Nanobody replacements against a bacterial CDGSH iron-sulfur domain-containing protein

Target sequence: MPTTRITVQNNGSLRVEGDFEIADAEGRVFGLAGRTRVTLCRCGQSKDKPFCDSAHKTCGFDSVVIARDLPPPAPKPAPPVASPPVAPPTA

Starting nanobody, numbered sequentially along the chain: DVQLVESGGGVVQPGGSLRLSCVASGYTDSDYNMGWYRQAPGKEREKVAHIGAYGSIDYADSAKGRFTISRDESKNTVYLQMNSLRPEDTAAYYCRADDDDYEKSYWGQGTLVTVSS

Structure prediction before any mutation:
Amino acid sequence: MPTTRITVQNNGSLRVEGDFEIADAEGRVFGLAGRTRVTLCRCGQSKDKPFCDSAHKTCGFDSVVIARDLPPPAPKPAPPVASPPVAPPTA
Amino acid sequence: DVQLVESGGGVVQPGGSLRLSCVASGYTDSDYNMGWYRQAPGKEREKVAHIGAYGSIDYADSAKGRFTISRDESKNTVYLQMNSLRPEDTAAYYCRADDDDYEKSYWGQGTLVTVSS
């Protein structure tokens, strides 16, 4: 069983359940007041982002999602290898 | 199965005040987004005030500065304090609850507010 599940609700929010943190862009963590479940905005119209405030029910949000496999991630370039200094050629 | 029961409506003179209550009953482990709506005769129902499950508050322009939405979690009750009432505030007022965890919505039966001399 996953520690955290995110369920994409048709025409609605992301329901997040389990053991998780939500942090802002500076890494500060939201206080959840003991919640193990929250809903996050998908429609973009919430006045309490990132949290859902039911705006999707009045804005005509239309999104039905069926799970699929994502493609593999892009290969990462190898990190640069630190080289020891090369002795200059003996001329 | 959540039920919403509004109360506190009545007849009041212009400039007066009323406090509406909406008591929610029924089992749930969900947080609810709550709102007050009103419908005057011959008009469409319109949002008046909204209080989100996580603390946001929003008012229609017609309510700003005069109405205050609040909730008492210990009583499962949402309030609308209406001050400086005007004849155009005359309407049936309805409570609405939205459960975004399970995509359910609930309406109360309404309470009538009449503002007249």

The site spans target strands (including Gln9, Arg15, Arg37 and Thr39), loops (including Arg35, Lys47, Phe51 and Ser54) and a helix bearing His56 and Lys57. All structures and binding outcomes here come from computer prediction, not measurement. Each mutant is built on and compared with the baseline, the leading design at that point.

Problem: After Y54R/S56G, does predicted binding go down?

Solution: No, it stays about level, and the baseline stands. In CDR2, Arg54 keeps the old tyrosine's contact with target Phe51 and trades a hydrogen bond to the target backbone at Thr39 for one at Cys52, but brings positive charge near target Arg35. Gly56 only grazes target Asp48, where serine rested.

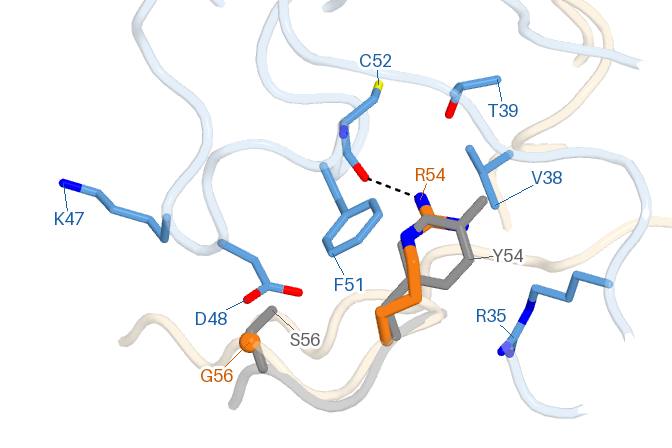
Y54R/S56G near target Arg35, Asp48 and Phe51, with old side chains gray, new ones orange and target residues blue. In every panel, a dashed line is a polar contact in that particular model; the discussion ignores those that don't recur across predictions.

Problem: Good or bad for predicted binding: D101Q/E103D?

Solution: Neither, so both are dropped. In CDR3, Gln101 loses the salt bridge to target Arg37 but lies against it and Arg15. The shorter Asp103 gives up target Gln9 and His56. These contacts look dispensable, or their loss is offset.

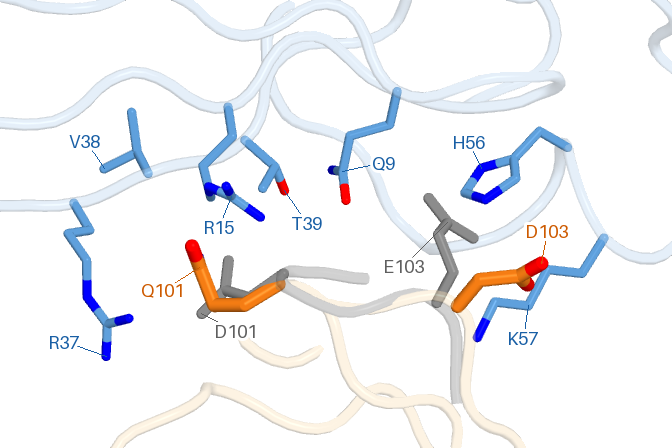
D101Q/E103D with target Gln9, Arg15, Arg37 and His56.

Problem: Would S56V/R96Y change how the nanobody is expected to bind?

Solution: Yes, it is predicted to bind more strongly, and this mutant becomes the baseline. Val56 touches target Lys47 as well as Asp48, plausibly covering the carbon portions of their side chains. In CDR3, Arg96 only brushed target Lys57, and Tyr96 makes no lasting contact. Either replacement could be responsible.

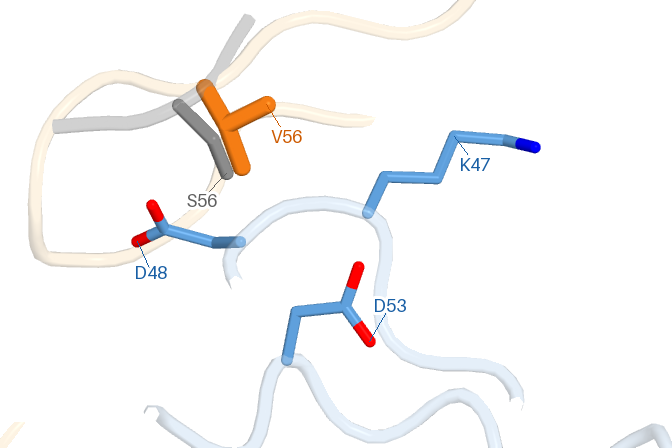
S56V with target Lys47, Asp48 and Asp53.

Problem: Is the effect of N33K on predicted affinity positive, negative or null?

Solution: Strongly negative, so it is discarded. In CDR1, Asn33 sits against target Asp53 and hydrogen-bonds to target Ser54. With lysine the complex cannot be modelled reliably. A long, charged side chain may fit poorly here, despite the neighboring acid.

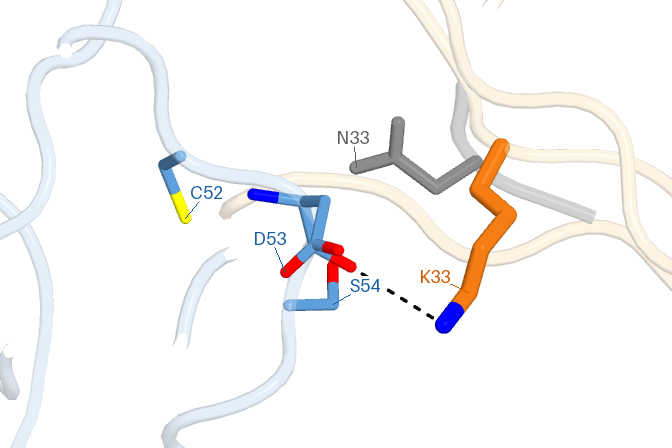
N33K with target Cys52, Asp53 and Ser54.

Problem: Does D101W lower predicted binding?

Solution: No, it raises it, and Trp101 joins the baseline. Aspartate formed a salt bridge with target Arg37. Tryptophan instead spreads across target Arg15, Val16, Glu17, Arg37, Val38 and Thr39. Covering this strand surface with a broad ring appears to be worth more than the charge pair.

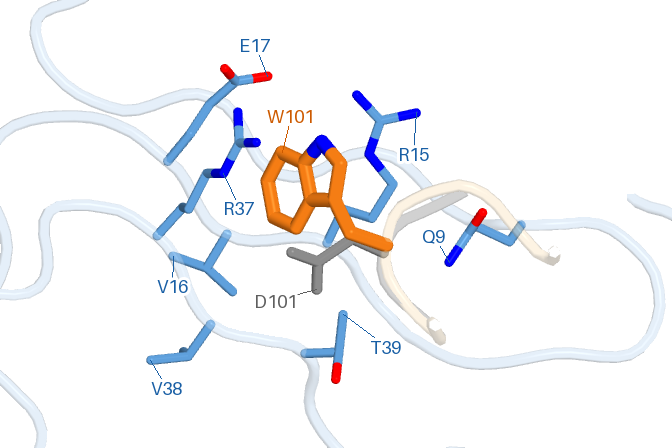
D101W with target Arg15 to Glu17 and Arg37 to Thr39.

Problem: Is D31F/W101Y good or bad for modelled binding?

Solution: Very bad, and the baseline is unchanged. The pair removes the salt bridge from CDR1 Asp31 to target Arg35 and shrinks the ring covering the target strands. No dependable binding geometry emerges, and the blame cannot be divided.

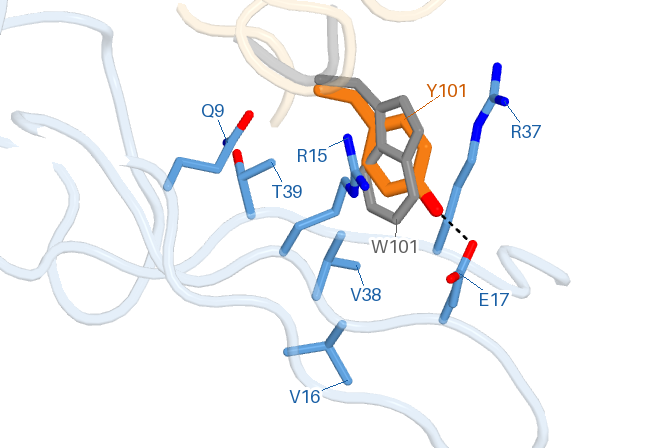
W101Y with target Arg15, Glu17, Arg37 and Thr39.

Problem: Would N33H make any difference to predicted binding?

Solution: Yes, it strengthens it, and His33 is carried forward. Histidine loses asparagine's hydrogen bond to target Ser54 but rests against both that residue and target Asp53. A compact ring may suit this loop, though shifts in CDR3, including new hydrogen bonds from binder Glu103 to target Ser13, could contribute.

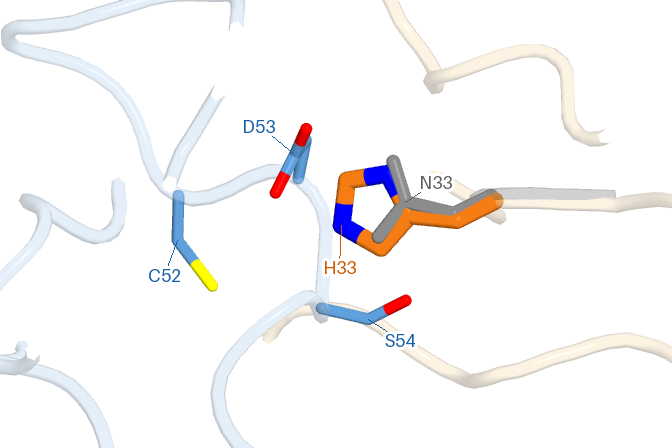
N33H beside target Asp53 and Ser54.

Problem: Is D100N positive, negative or null for predicted affinity?

Solution: Strongly negative, so CDR3 keeps Asp100, which hydrogen-bonds to target Thr39. Asparagine loses that bond yet gains others to target Gln9 and Ser54, while binder His50 loses its bond to the backbone of target Asp53. The contacts do not readily explain so large a drop; the negative charge may matter.

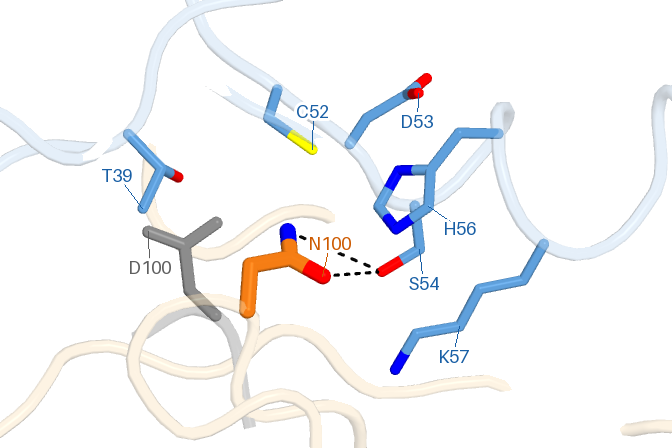
D100N with target Thr39, Cys52 and Ser54.

Problem: With H50A/Y54F, does predicted binding fall?

Solution: Yes, it falls, and neither is kept. In CDR2, Ala50 cannot make histidine's hydrogen bond to the backbone of target Asp53. Phe54 meets target Arg35 and Phe51 just as tyrosine does. The lost bond is a plausible cause, but the missing tyrosine hydroxyl could also count.

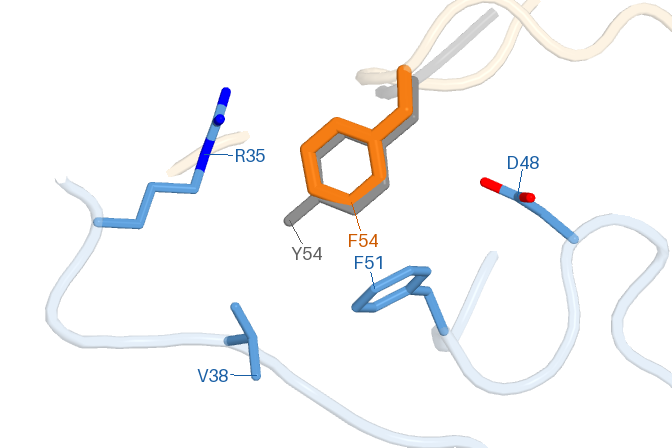
Y54F with target Arg35 and Phe51.

Problem: Good or bad for expected binding: H33R/Y102F?

Solution: Very bad, so the baseline holds. Arg33 keeps histidine's contacts and hydrogen-bonds to the backbone of target Asp53, while binder His50 loses its bond there. In CDR3, Phe102 leans on target Arg37, which tyrosine hardly reached. The result echoes lysine at binder position 33, although arginine is not tested alone.

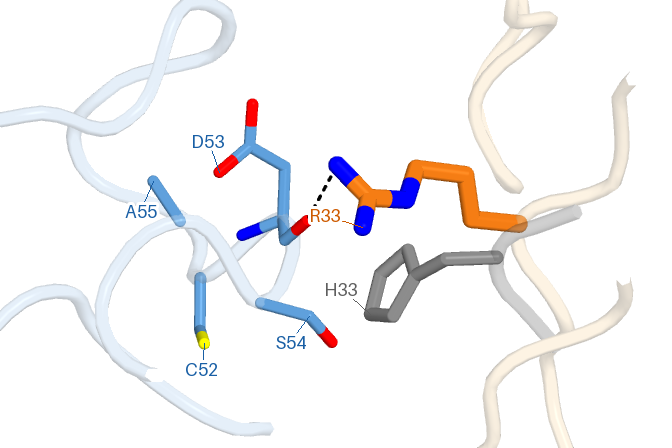
H33R beside target Asp53 and Ser54.

Problem: Would S105E alter the predicted strength of binding?

Solution: Yes, it weakens it, and Ser105 stays in CDR3. Serine only skims target Lys57, whereas glutamate forms a salt bridge with it. Binder Asp98 also pairs with that lysine and lets go of target Ser54, so the added charge may draw the loop away from a useful contact.

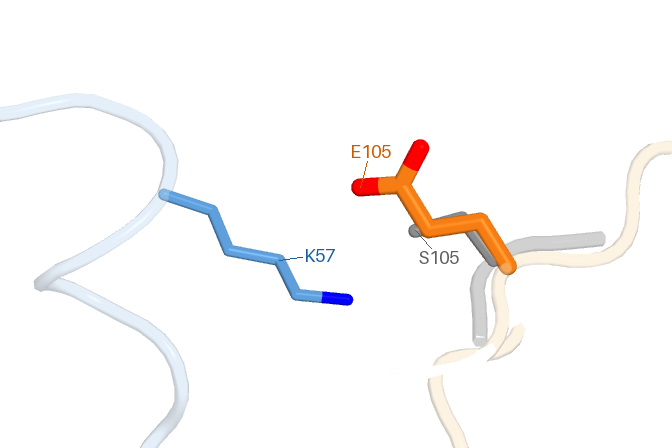
S105E with target Lys57.

Problem: Is the predicted effect of D98N/W101E on affinity positive, negative or null?

Solution: Strongly negative, and both are dropped. In the baseline, CDR3 Asp98 hydrogen-bonds to target Ser54 and touches target Lys57, while binder Trp101 covers the strands. The mutant cannot be placed on the target with confidence. Losing the ring is a likely contributor, but its share is unknown.

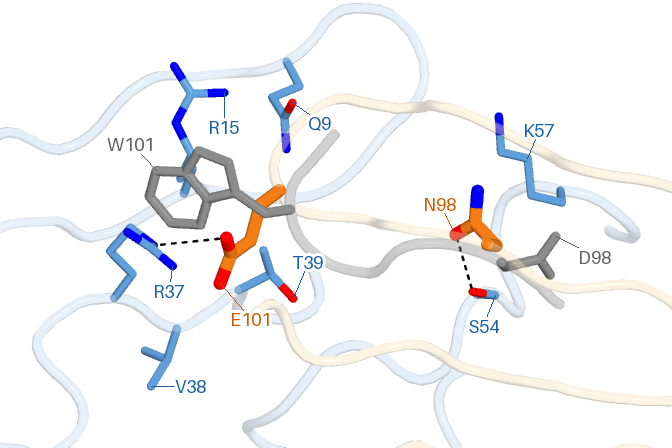
D98N/W101E with target Arg15, Arg37, Ser54 and Lys57.

Problem: Does predicted binding decline after Y54K/V56L?

Solution: Yes, sharply, and the baseline remains. Lys54 still touches target Phe51 but sets a positive charge near target Arg35. Leu56 meets the same target residues as valine, Lys47 and Asp48. Repulsion alone is a doubtful explanation, since arginine at binder position 54 was tolerated alongside Gly56.

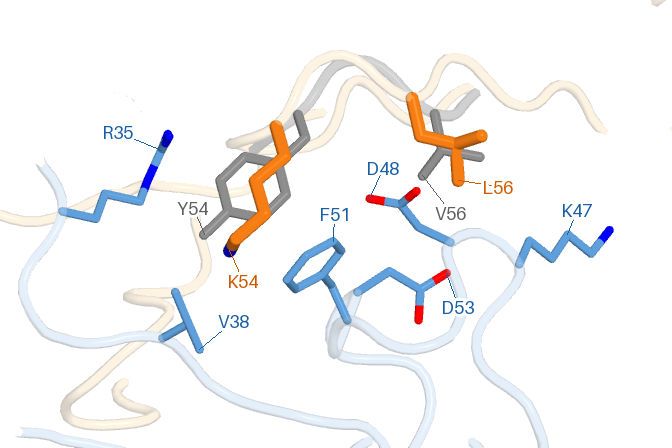
Y54K/V56L with target Arg35, Lys47, Asp48 and Phe51.

Problem: Is D58Y/E103D good or bad for predicted binding?

Solution: Good, and both enter the baseline. In CDR2, Tyr58 lies against target Lys47, as aspartate did. Asp103 gives up target Gln9 and Ser13, keeps its hydrogen bond to target His56 and adds a salt bridge to target Lys57. Neither earns sole credit, and E103D was earlier part of a neutral pair.

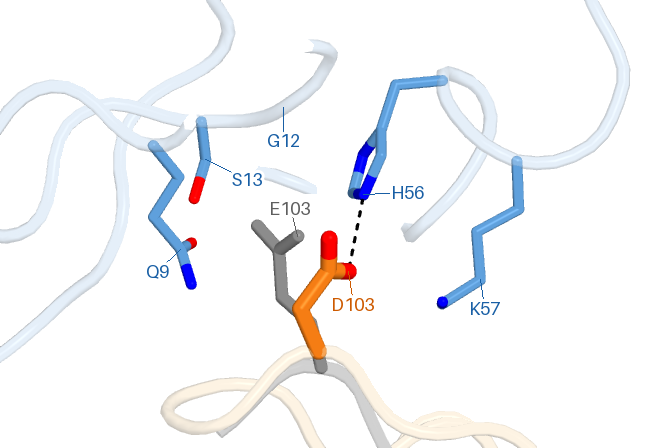
E103D with target Gln9, Ser13, His56 and Lys57.

Problem: Would W101D change the modelled binding?

Solution: Yes, it becomes much weaker, so Trp101 stays. Aspartate restores the salt bridge to target Arg37 but abandons target Val16, Glu17 and Thr39. This single reversal supports the inference that broad coverage matters more here than opposite charge.

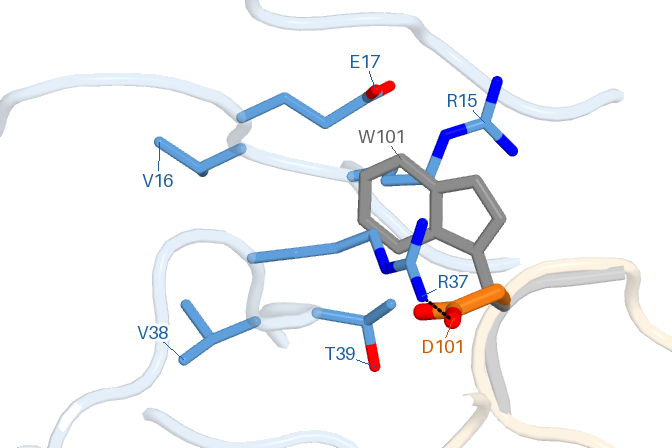
W101D with target Arg15, Val16, Glu17, Arg37 and Thr39.

Problem: Is A53V/Y54E positive, negative or null for expected affinity?

Solution: Strongly negative, and neither is adopted. In CDR2, Val53 lacks alanine's backbone hydrogen bond to target Arg35. Glu54 forfeits tyrosine's contacts with target Arg35, Val38, Thr39 and Phe51, and sits near the likewise negative target Asp48. Lost packing and repulsion may both contribute.

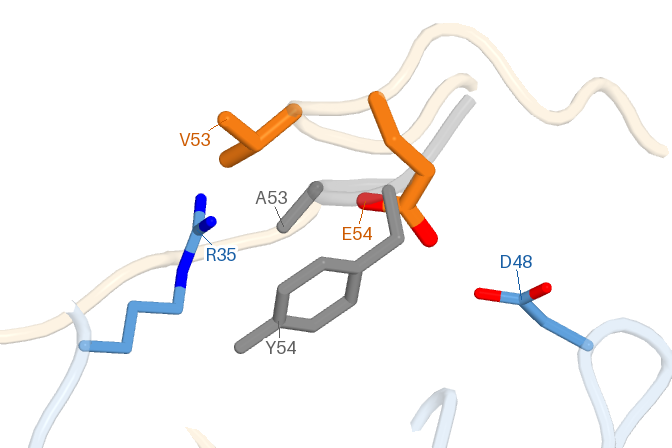
A53V/Y54E near target Arg35 and Asp48, with the old binder superimposed on the new pose.

The best design overall carries N33H/S56V/D58Y/R96Y/D101W/E103D. It is predicted to bind far better than the starting nanobody, with a confidently modelled interface.

Final sequence: DVQLVESGGGVVQPGGSLRLSCVASGYTDSDYHMGWYRQAPGKEREKVAHIGAYGVIYYADSAKGRFTISRDESKNTVYLQMNSLRPEDTAAYYCYADDDWYDKSYWGQGTLVTVSS

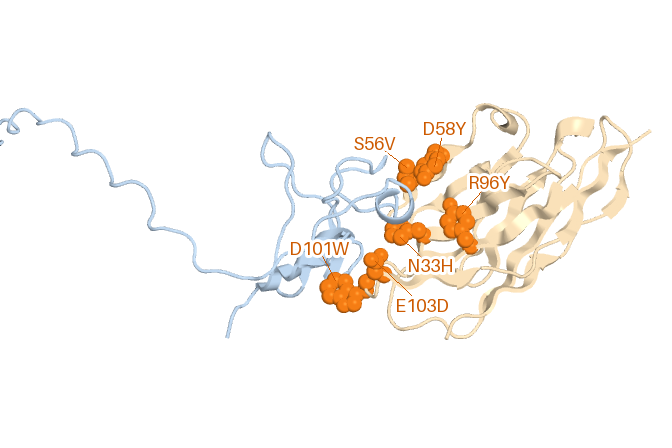
The final complex, with the target pale blue, the binder pale orange and side chains that differ from the start as orange spheres.

What does this target want from a binder? The predictions most clearly favor tryptophan at binder position 101 across the target strands, histidine at 33 against target Asp53 and Ser54, and aspartate at 100 beside target Thr39. With evidence only from paired replacements, they favor Val56 and Tyr58 against target Lys47, Asp103 at target His56 and Lys57, and keeping binder His50 and Tyr54 at the target loops. Binder Asp29 and Asp31 pair with target Arg37 and Arg35, and binder Asp98 bonds to target Ser54, though none is tested alone.

The predictions disfavor long positive side chains at binder position 33, asparagine at 100, an acid at 101 and glutamate at 105, and less certainly lysine or glutamate at 54. Although the site is rich in positive charge, an extra salt bridge does not by itself improve predicted binding.